The target is a divalent cation tolerance protein of the CutA1 family, from Verrucomicrobiota.

Target sequence: MPESDDLYICWTTVSDQEEAELLADQIIQSKLAACVQIDSPIISVYRWQGKIEKDPEVRICINALESSIGRLESFVHEHHPYDTPKWVCAKAEKVSEKYLKWANEVCNLRGFI

Starting binder: VTRAEVHAALPREERLRLRNYRRILIKEALRARGIEVTPRIYREAVEEFQDQAAREGVLDLEEQMALYRRLARELRQ

The two are predicted to dock like this:
Amino acid sequence: MPESDDLYICWTTVSDQEEAELLADQIIQSKLAACVQIDSPIISVYRWQGKIEKDPEVRICINALESSIGRLESFVHEHHPYDTPKWVCAKAEKVSEKYLKWANEVCNLRGFI
Amino acid sequence: VTRAEVHAALPREERLRLRNYRRILIKEALRARGIEVTPRIYREAVEEFQDQAAREGVLDLEEQMALYRRLARELRQ
Repeated sequence: MPESDDLYICWTTVSDQEEAELLADQIIQSKLAACVQIDSPIISVYRWQGKIEKDPEVRICINALESSIGRLESFVHEHHPYDTPKWVCAKAEKVSEKYLKWANEVCNLRGFI
Repeated sequence: VTRAEVHAALPREERLRLRNYRRILIKEALRARGIEVTPRIYREAVEEFQDQAAREGVLDLEEQMALYRRLARELRQ
């Protein structure tokens, strides 16, 4: 069996659905992730400059190989609408063999242009 | 016209291209003023760009891009 890279789950948020679609398309086209899920809109609640903010956002979940995490982080920050976007990653403790095999294949494909 | 009509005037591929263009312009303009782009600030800027396109009845891709360049120059000030 070919060796597999570890899988990570990464989260960020953007302002609306089409921003999420744009970023997801860019990530997938660059082969930086195997899959991107776009959630239904949420409300983000946080403190900023002494005030509590409540903003509608769309959450994006990214399934990426460990070997790609550094490049993915740089790419997301470069293409993100915010200056300090949410960026949180967790290593998947267990991934099904079929899914991980597929993730390795799509992130290592040549000729996707 | 309405924001919905402006949105519907372009096919999806052109809408996403325009959205990426707007993102770049807004971030550059706000950074030039030393303003950190937060979710609220970005949303408000996008809404103003969309509202102005609706007010002026600008539906064509090239016309919206030109409008966005003008709005970004104003935002930079």

Every structure and binding outcome here is a computed prediction, untested by experiment.

What happens if the starting binder, our first template, receives E47R in helix 3?

Prediction: Computed binding stays about level, and the template is kept. Neither glutamate nor arginine makes a lasting contact with the target, which probably explains why reversing the charge matters so little.

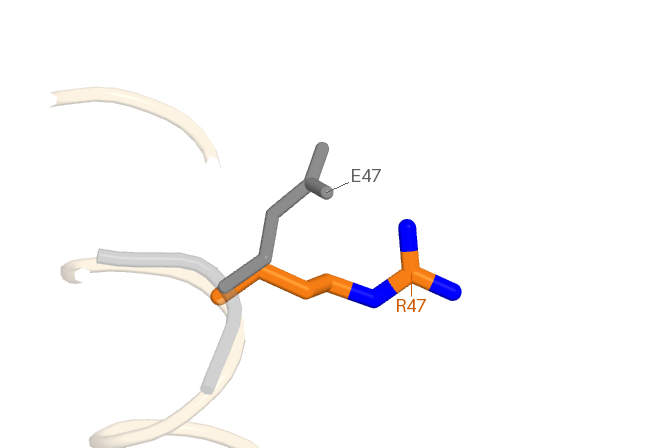
E47R, with the old side chain gray and the new one orange; target residues, blue in close-ups, are too distant to appear. Each close-up shows one of several predicted models, with close polar atoms joined by dashes; the text follows the consensus of the predictions, so the two can differ.

How does a design with H7N, R12A and E36G fare?

Prediction: The modelled interface deteriorates. In the template, H7 hydrogen-bonds to target E18, R12 forms salt bridges with target E21 and D25, and E36 lies against target W48 and D83 while hydrogen-bonding to T84. The edited binder cannot be placed reliably, and any of these shorter side chains could be responsible.

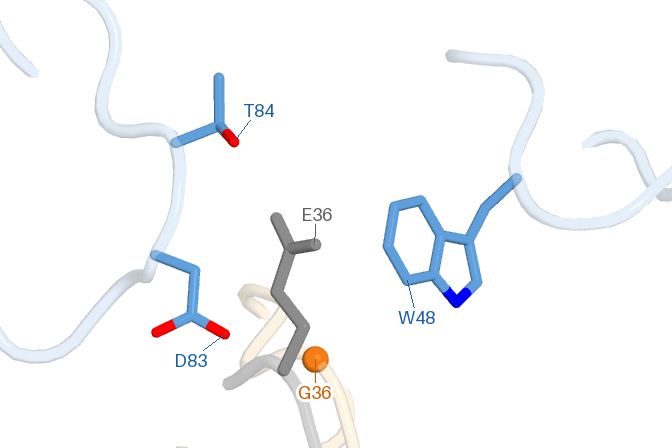
E36G beside target W48, D83 and T84.

What if three arginines change together, through R31L, R40M and R43E?

Prediction: Computed binding goes down. These arginines pair with target D83, E53 and D55, respectively, and without them no dependable bound arrangement emerges. Losing those attractions is a likely cause, and the binder's new glutamate may also repel target D55.

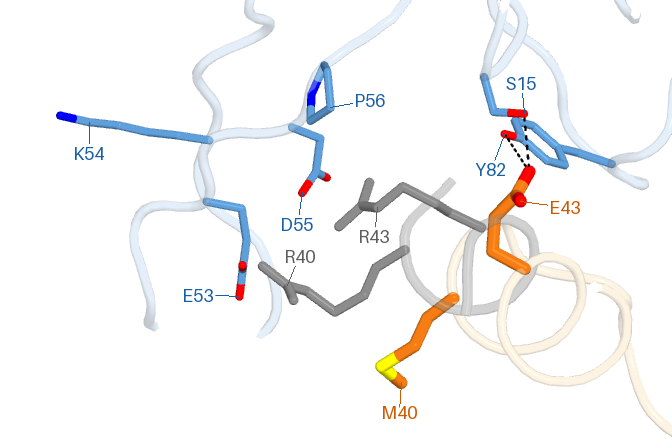
R43E and R40M near target E53, D55 and P56.

Where do H7R, A9S and V37S take the design?

Prediction: The modelled interface improves, and this design becomes the template. R7 turns a hydrogen bond with target E18 into a salt bridge, while S9 has no steady partner. In the binder's loop, S37 keeps valine's backbone hydrogen bonds to target D83 and adds a bond to the backbone of target P81. This design alone cannot apportion the credit.

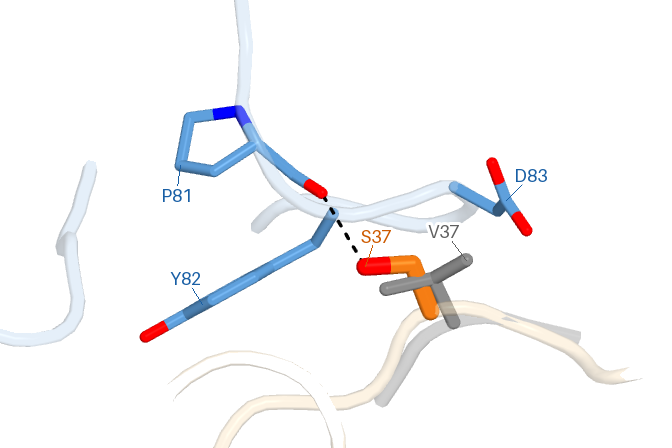
V37S beside target P81, Y82 and D83.

What does S37V do on its own?

Prediction: Computed binding goes down sharply, so serine stays. Valine still rests against target Y82 and D83, but has no hydroxyl to offer the P81 backbone. Binder K27 also loses its salt bridge to target D83, which binder R31 takes up. The reversal isolates position 37 and suggests that a small hydrogen-bonding side chain suits this spot.

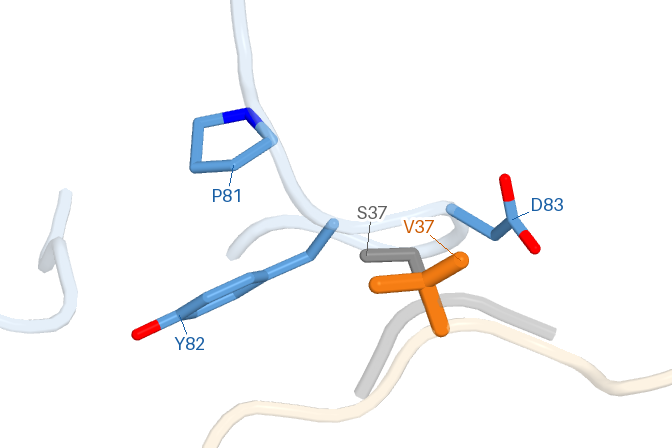
S37V with target P81, Y82 and D83.

Do the chemically conservative edits K27R and Y42F make a difference?

Prediction: The modelled interface deteriorates. F42 keeps the ring's packing against target E19, P81 and Y82, but loses the hydrogen bond to E19. R27 retains lysine's contacts except a hydrogen bond to the backbone of target Y82. Either loss could matter.

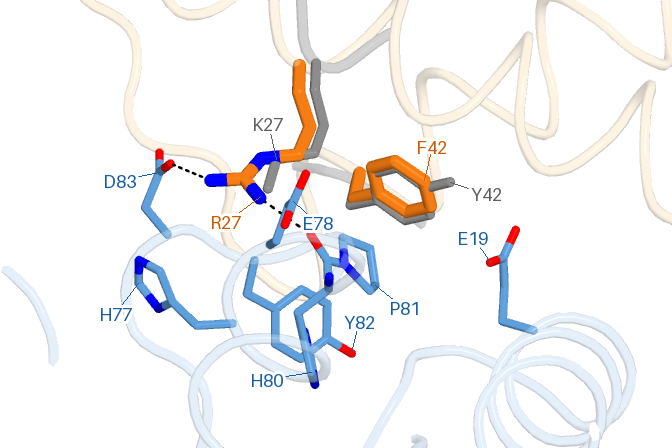
K27R and Y42F among target E19, H80, P81, Y82 and D83.

And if K27R comes with R40N?

Prediction: Computed binding goes down. R27 again misses the backbone of target Y82, while N40 gives up the salt bridge to target E53 and only grazes D55. Arginine at binder position 27 is a suspect in both designs, but it is never tested alone.

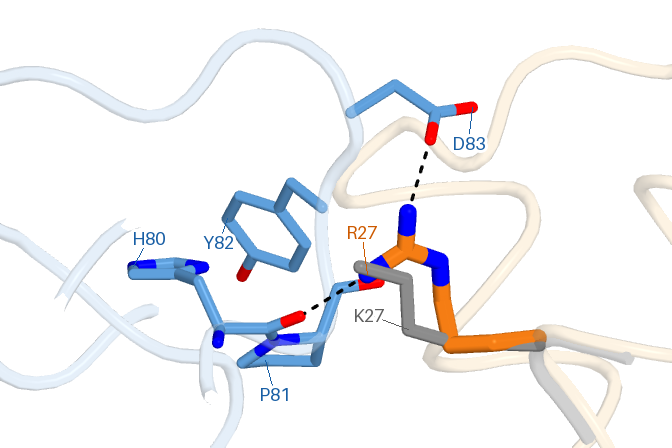
K27R facing target H80, P81, Y82 and D83.

What follows from P39Y, at the start of helix 3?

Prediction: The modelled interface deteriorates badly. Proline nestles among target Y46, D55, E57 and Y82. Tyrosine reaches target S15 and the P56 backbone but loses Y46, while binder E36 and S37 lose their packing against target W48 and Y82, respectively. The bulky ring may be unsettling the neighbouring binder loop.

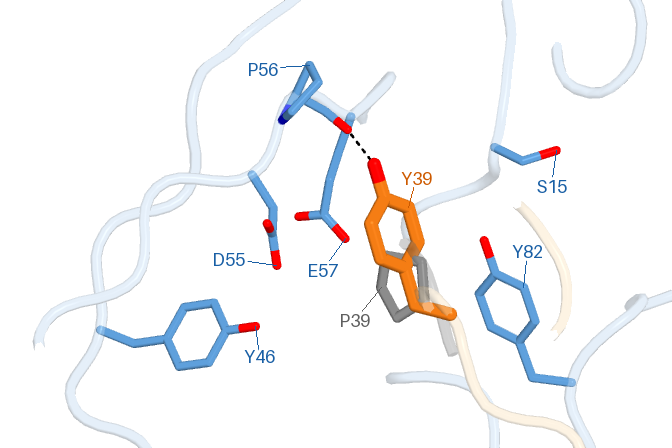
P39Y amid target S15, Y46, D55, P56, E57 and Y82.

How about P39L, together with R22Y?

Prediction: Computed binding goes down steeply, and the binder's placement becomes uncertain. The edits remove both the proline and the salt bridge from binder R22 to target E19. A need for compact, rigid proline would fit both replacements at position 39, although R22Y may contribute here.

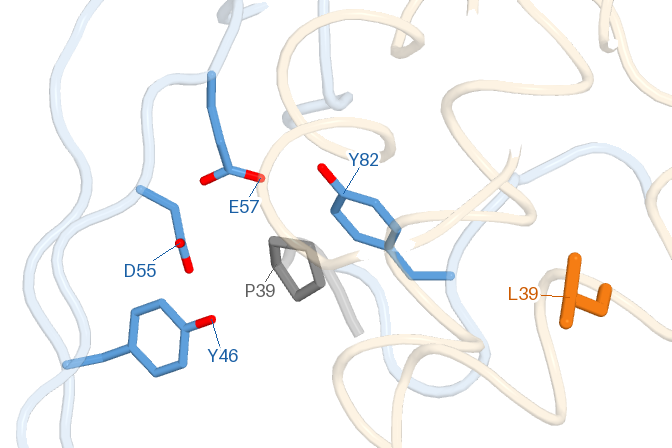
P39L laid onto the template's pose, with target Y46, D55, E57 and Y82.

What is the effect of I41A and Q50E, both in helix 3?

Prediction: The modelled interface is essentially unchanged, and neither edit is carried forward. Position 41 has no stable target contact in either form. Binder Q50's hydrogen bond to target E18 disappears, as does binder R22's salt bridge to target E19, so both seem dispensable.

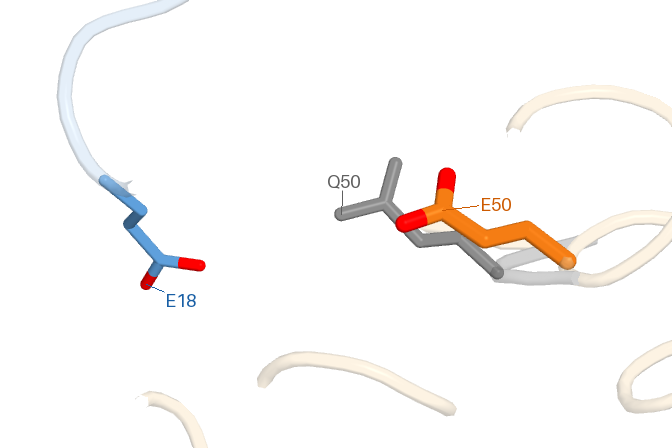
Q50E near target E18.

What comes of a hydrophobic side chain in helix 2, introduced by K27L?

Prediction: Computed binding goes down. Leucine still touches target P81, but it cannot reproduce lysine's hydrogen bonds to the backbone of target H80 and Y82, or its salt bridge with D83. Packing alone appears insufficient against this polar stretch of loop.

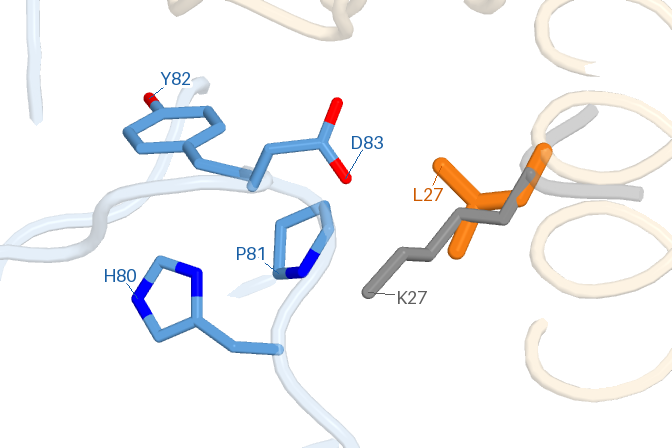
K27L next to target H80, P81, Y82 and D83.

Does it matter if L16M exchanges one hydrophobic residue for another?

Prediction: Computed binding goes up, and M16 joins the template. Leucine lies against target L22 and D25, whereas methionine lies against target E21 and L22. Its flexible, unbranched chain plausibly fits the surface of this target helix more closely.

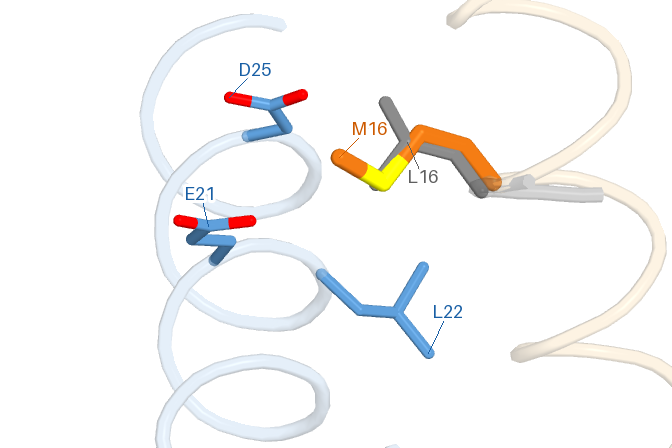
L16M alongside target E21, L22 and D25.

What do R22F and E63A do to the design?

Prediction: The modelled interface improves, and both edits enter the template. Direct contacts do not explain why: R22's salt bridges to target E18 and E19 vanish, and neither F22 nor A63 steadily touches the target. Binder R12 and R15 gain salt bridges to target E21 and E18, respectively, and binder M16 gains contact with E18, so the benefit may be indirect. Neither edit can claim it alone.

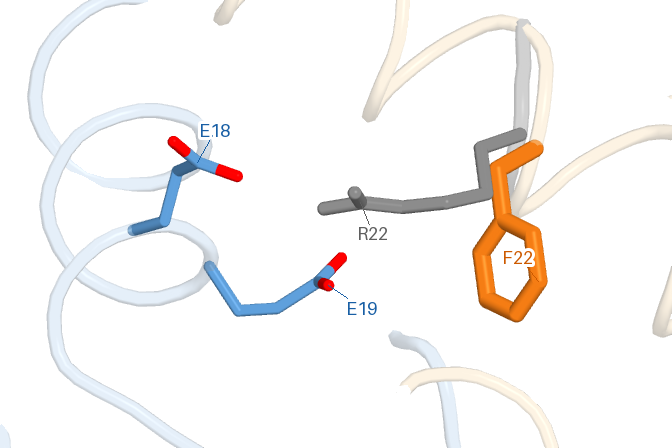
R22F near target E18 and E19.

How does the interface respond to R12N, early in helix 2?

Prediction: Computed binding goes down. Arginine spans target E21 and D25, while the shorter, neutral asparagine holds neither. Binder R7 also loses its salt bridge to target E18. A need for reach and positive charge would fit both this design and the earlier one containing R12A.

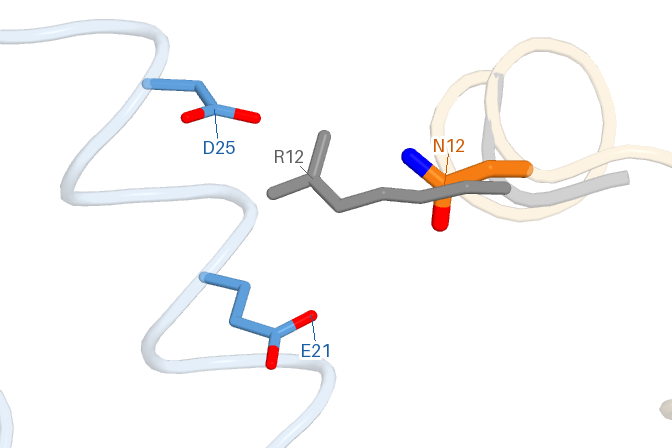
R12N opposite target E21 and D25.

What would you expect from R15L, R19K and E36G?

Prediction: The modelled interface deteriorates severely, leaving no trustworthy pose. In the template, R15 pairs with target E18, R19 with target D16, E18 and E19, and E36 contacts target W48, D83 and T84. Lysine keeps the charge but may not engage several acids as arginine's broad tip does. Its effect cannot be separated from those of the other edits.

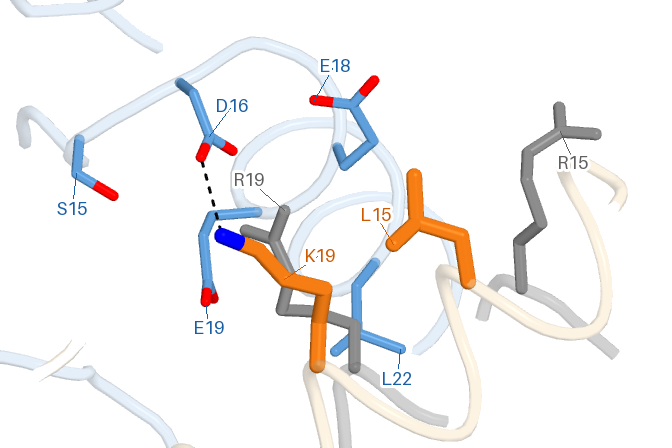
R19K and R15L by target D16, E18, E19 and L22.

Suppose the edits are R19Y, K27Y and S37T: what then?

Prediction: Computed binding goes far down, with no reliable complex to inspect. The tyrosines remove positive charges that face target D16, E18, E19 and D83. Threonine keeps a hydroxyl but branches like valine, and might crowd the target backbone near P81. Any of these could contribute.

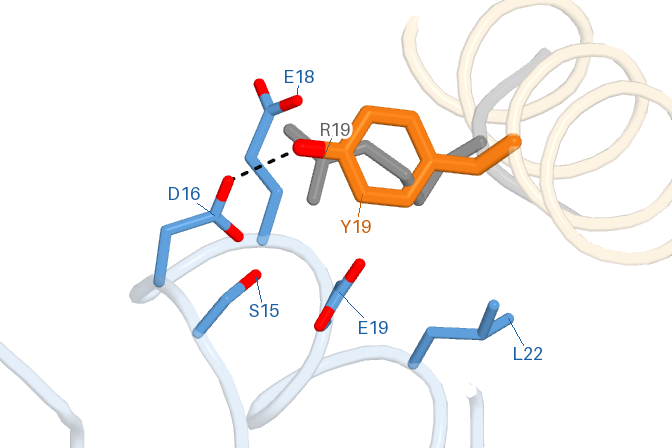
R19Y with target S15, D16, E18, E19 and L22.

Which way does V46R, in helix 3, move the design?

Prediction: The modelled interface deteriorates, so the template stands. Valine only brushes target D16, whereas arginine forms a salt bridge with it and a hydrogen bond to target S15. However, binder M16 loses its packing against target E21, and binder R19 against target E19 and L22. The new polar contacts apparently fail to repay that disturbance.

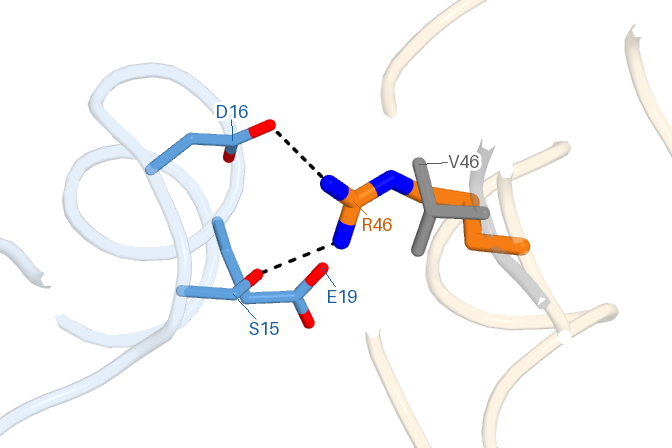
V46R beside target S15, D16 and E19.

The best design overall carries H7R, A9S, L16M, R22F, V37S and E63A, and its modelled interface is confidently placed and greatly improved over the start.

Final binder: VTRAEVRASLPREERMRLRNYFRILIKEALRARGIESTPRIYREAVEEFQDQAAREGVLDLEAQMALYRRLARELRQ

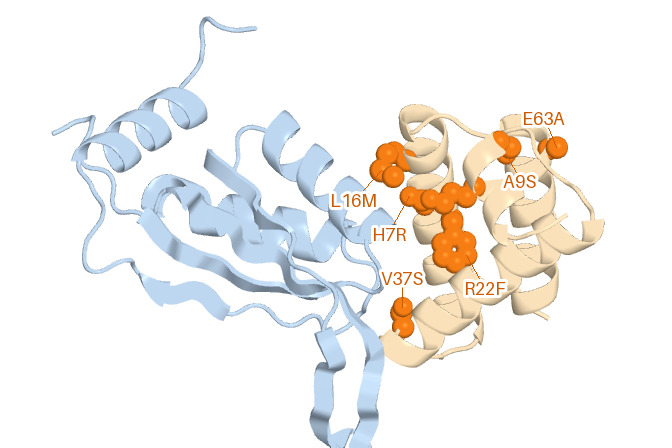
The final complex, with the target pale blue, the binder pale orange and the side chains that differ from the start as orange spheres.

So what does this target want from a binder? Along its acidic helix, the predictions favor arginines at binder positions 7, 12, 15 and 19, with methionine at 16 fitting against target E18, E21 and L22. At the target loop from H80 to T84, they favor lysine at binder position 27 and serine at 37, both bonding to exposed backbone, supported by binder E36 and Y42. Against the target's strands, they favor proline at binder position 39 and arginines at 40 and 43. Single edits support the choices at 12, 16, 27, 37 and 39; the others rest on combined edits and modelled contacts.

The predictions argue against removing the positive charge at 12 or 27, placing valine at 37, or putting a bulky residue at 39. Nor do they reward every salt bridge: the best design does without arginine at both 22 and 46, even though it can reach a target acid from either position.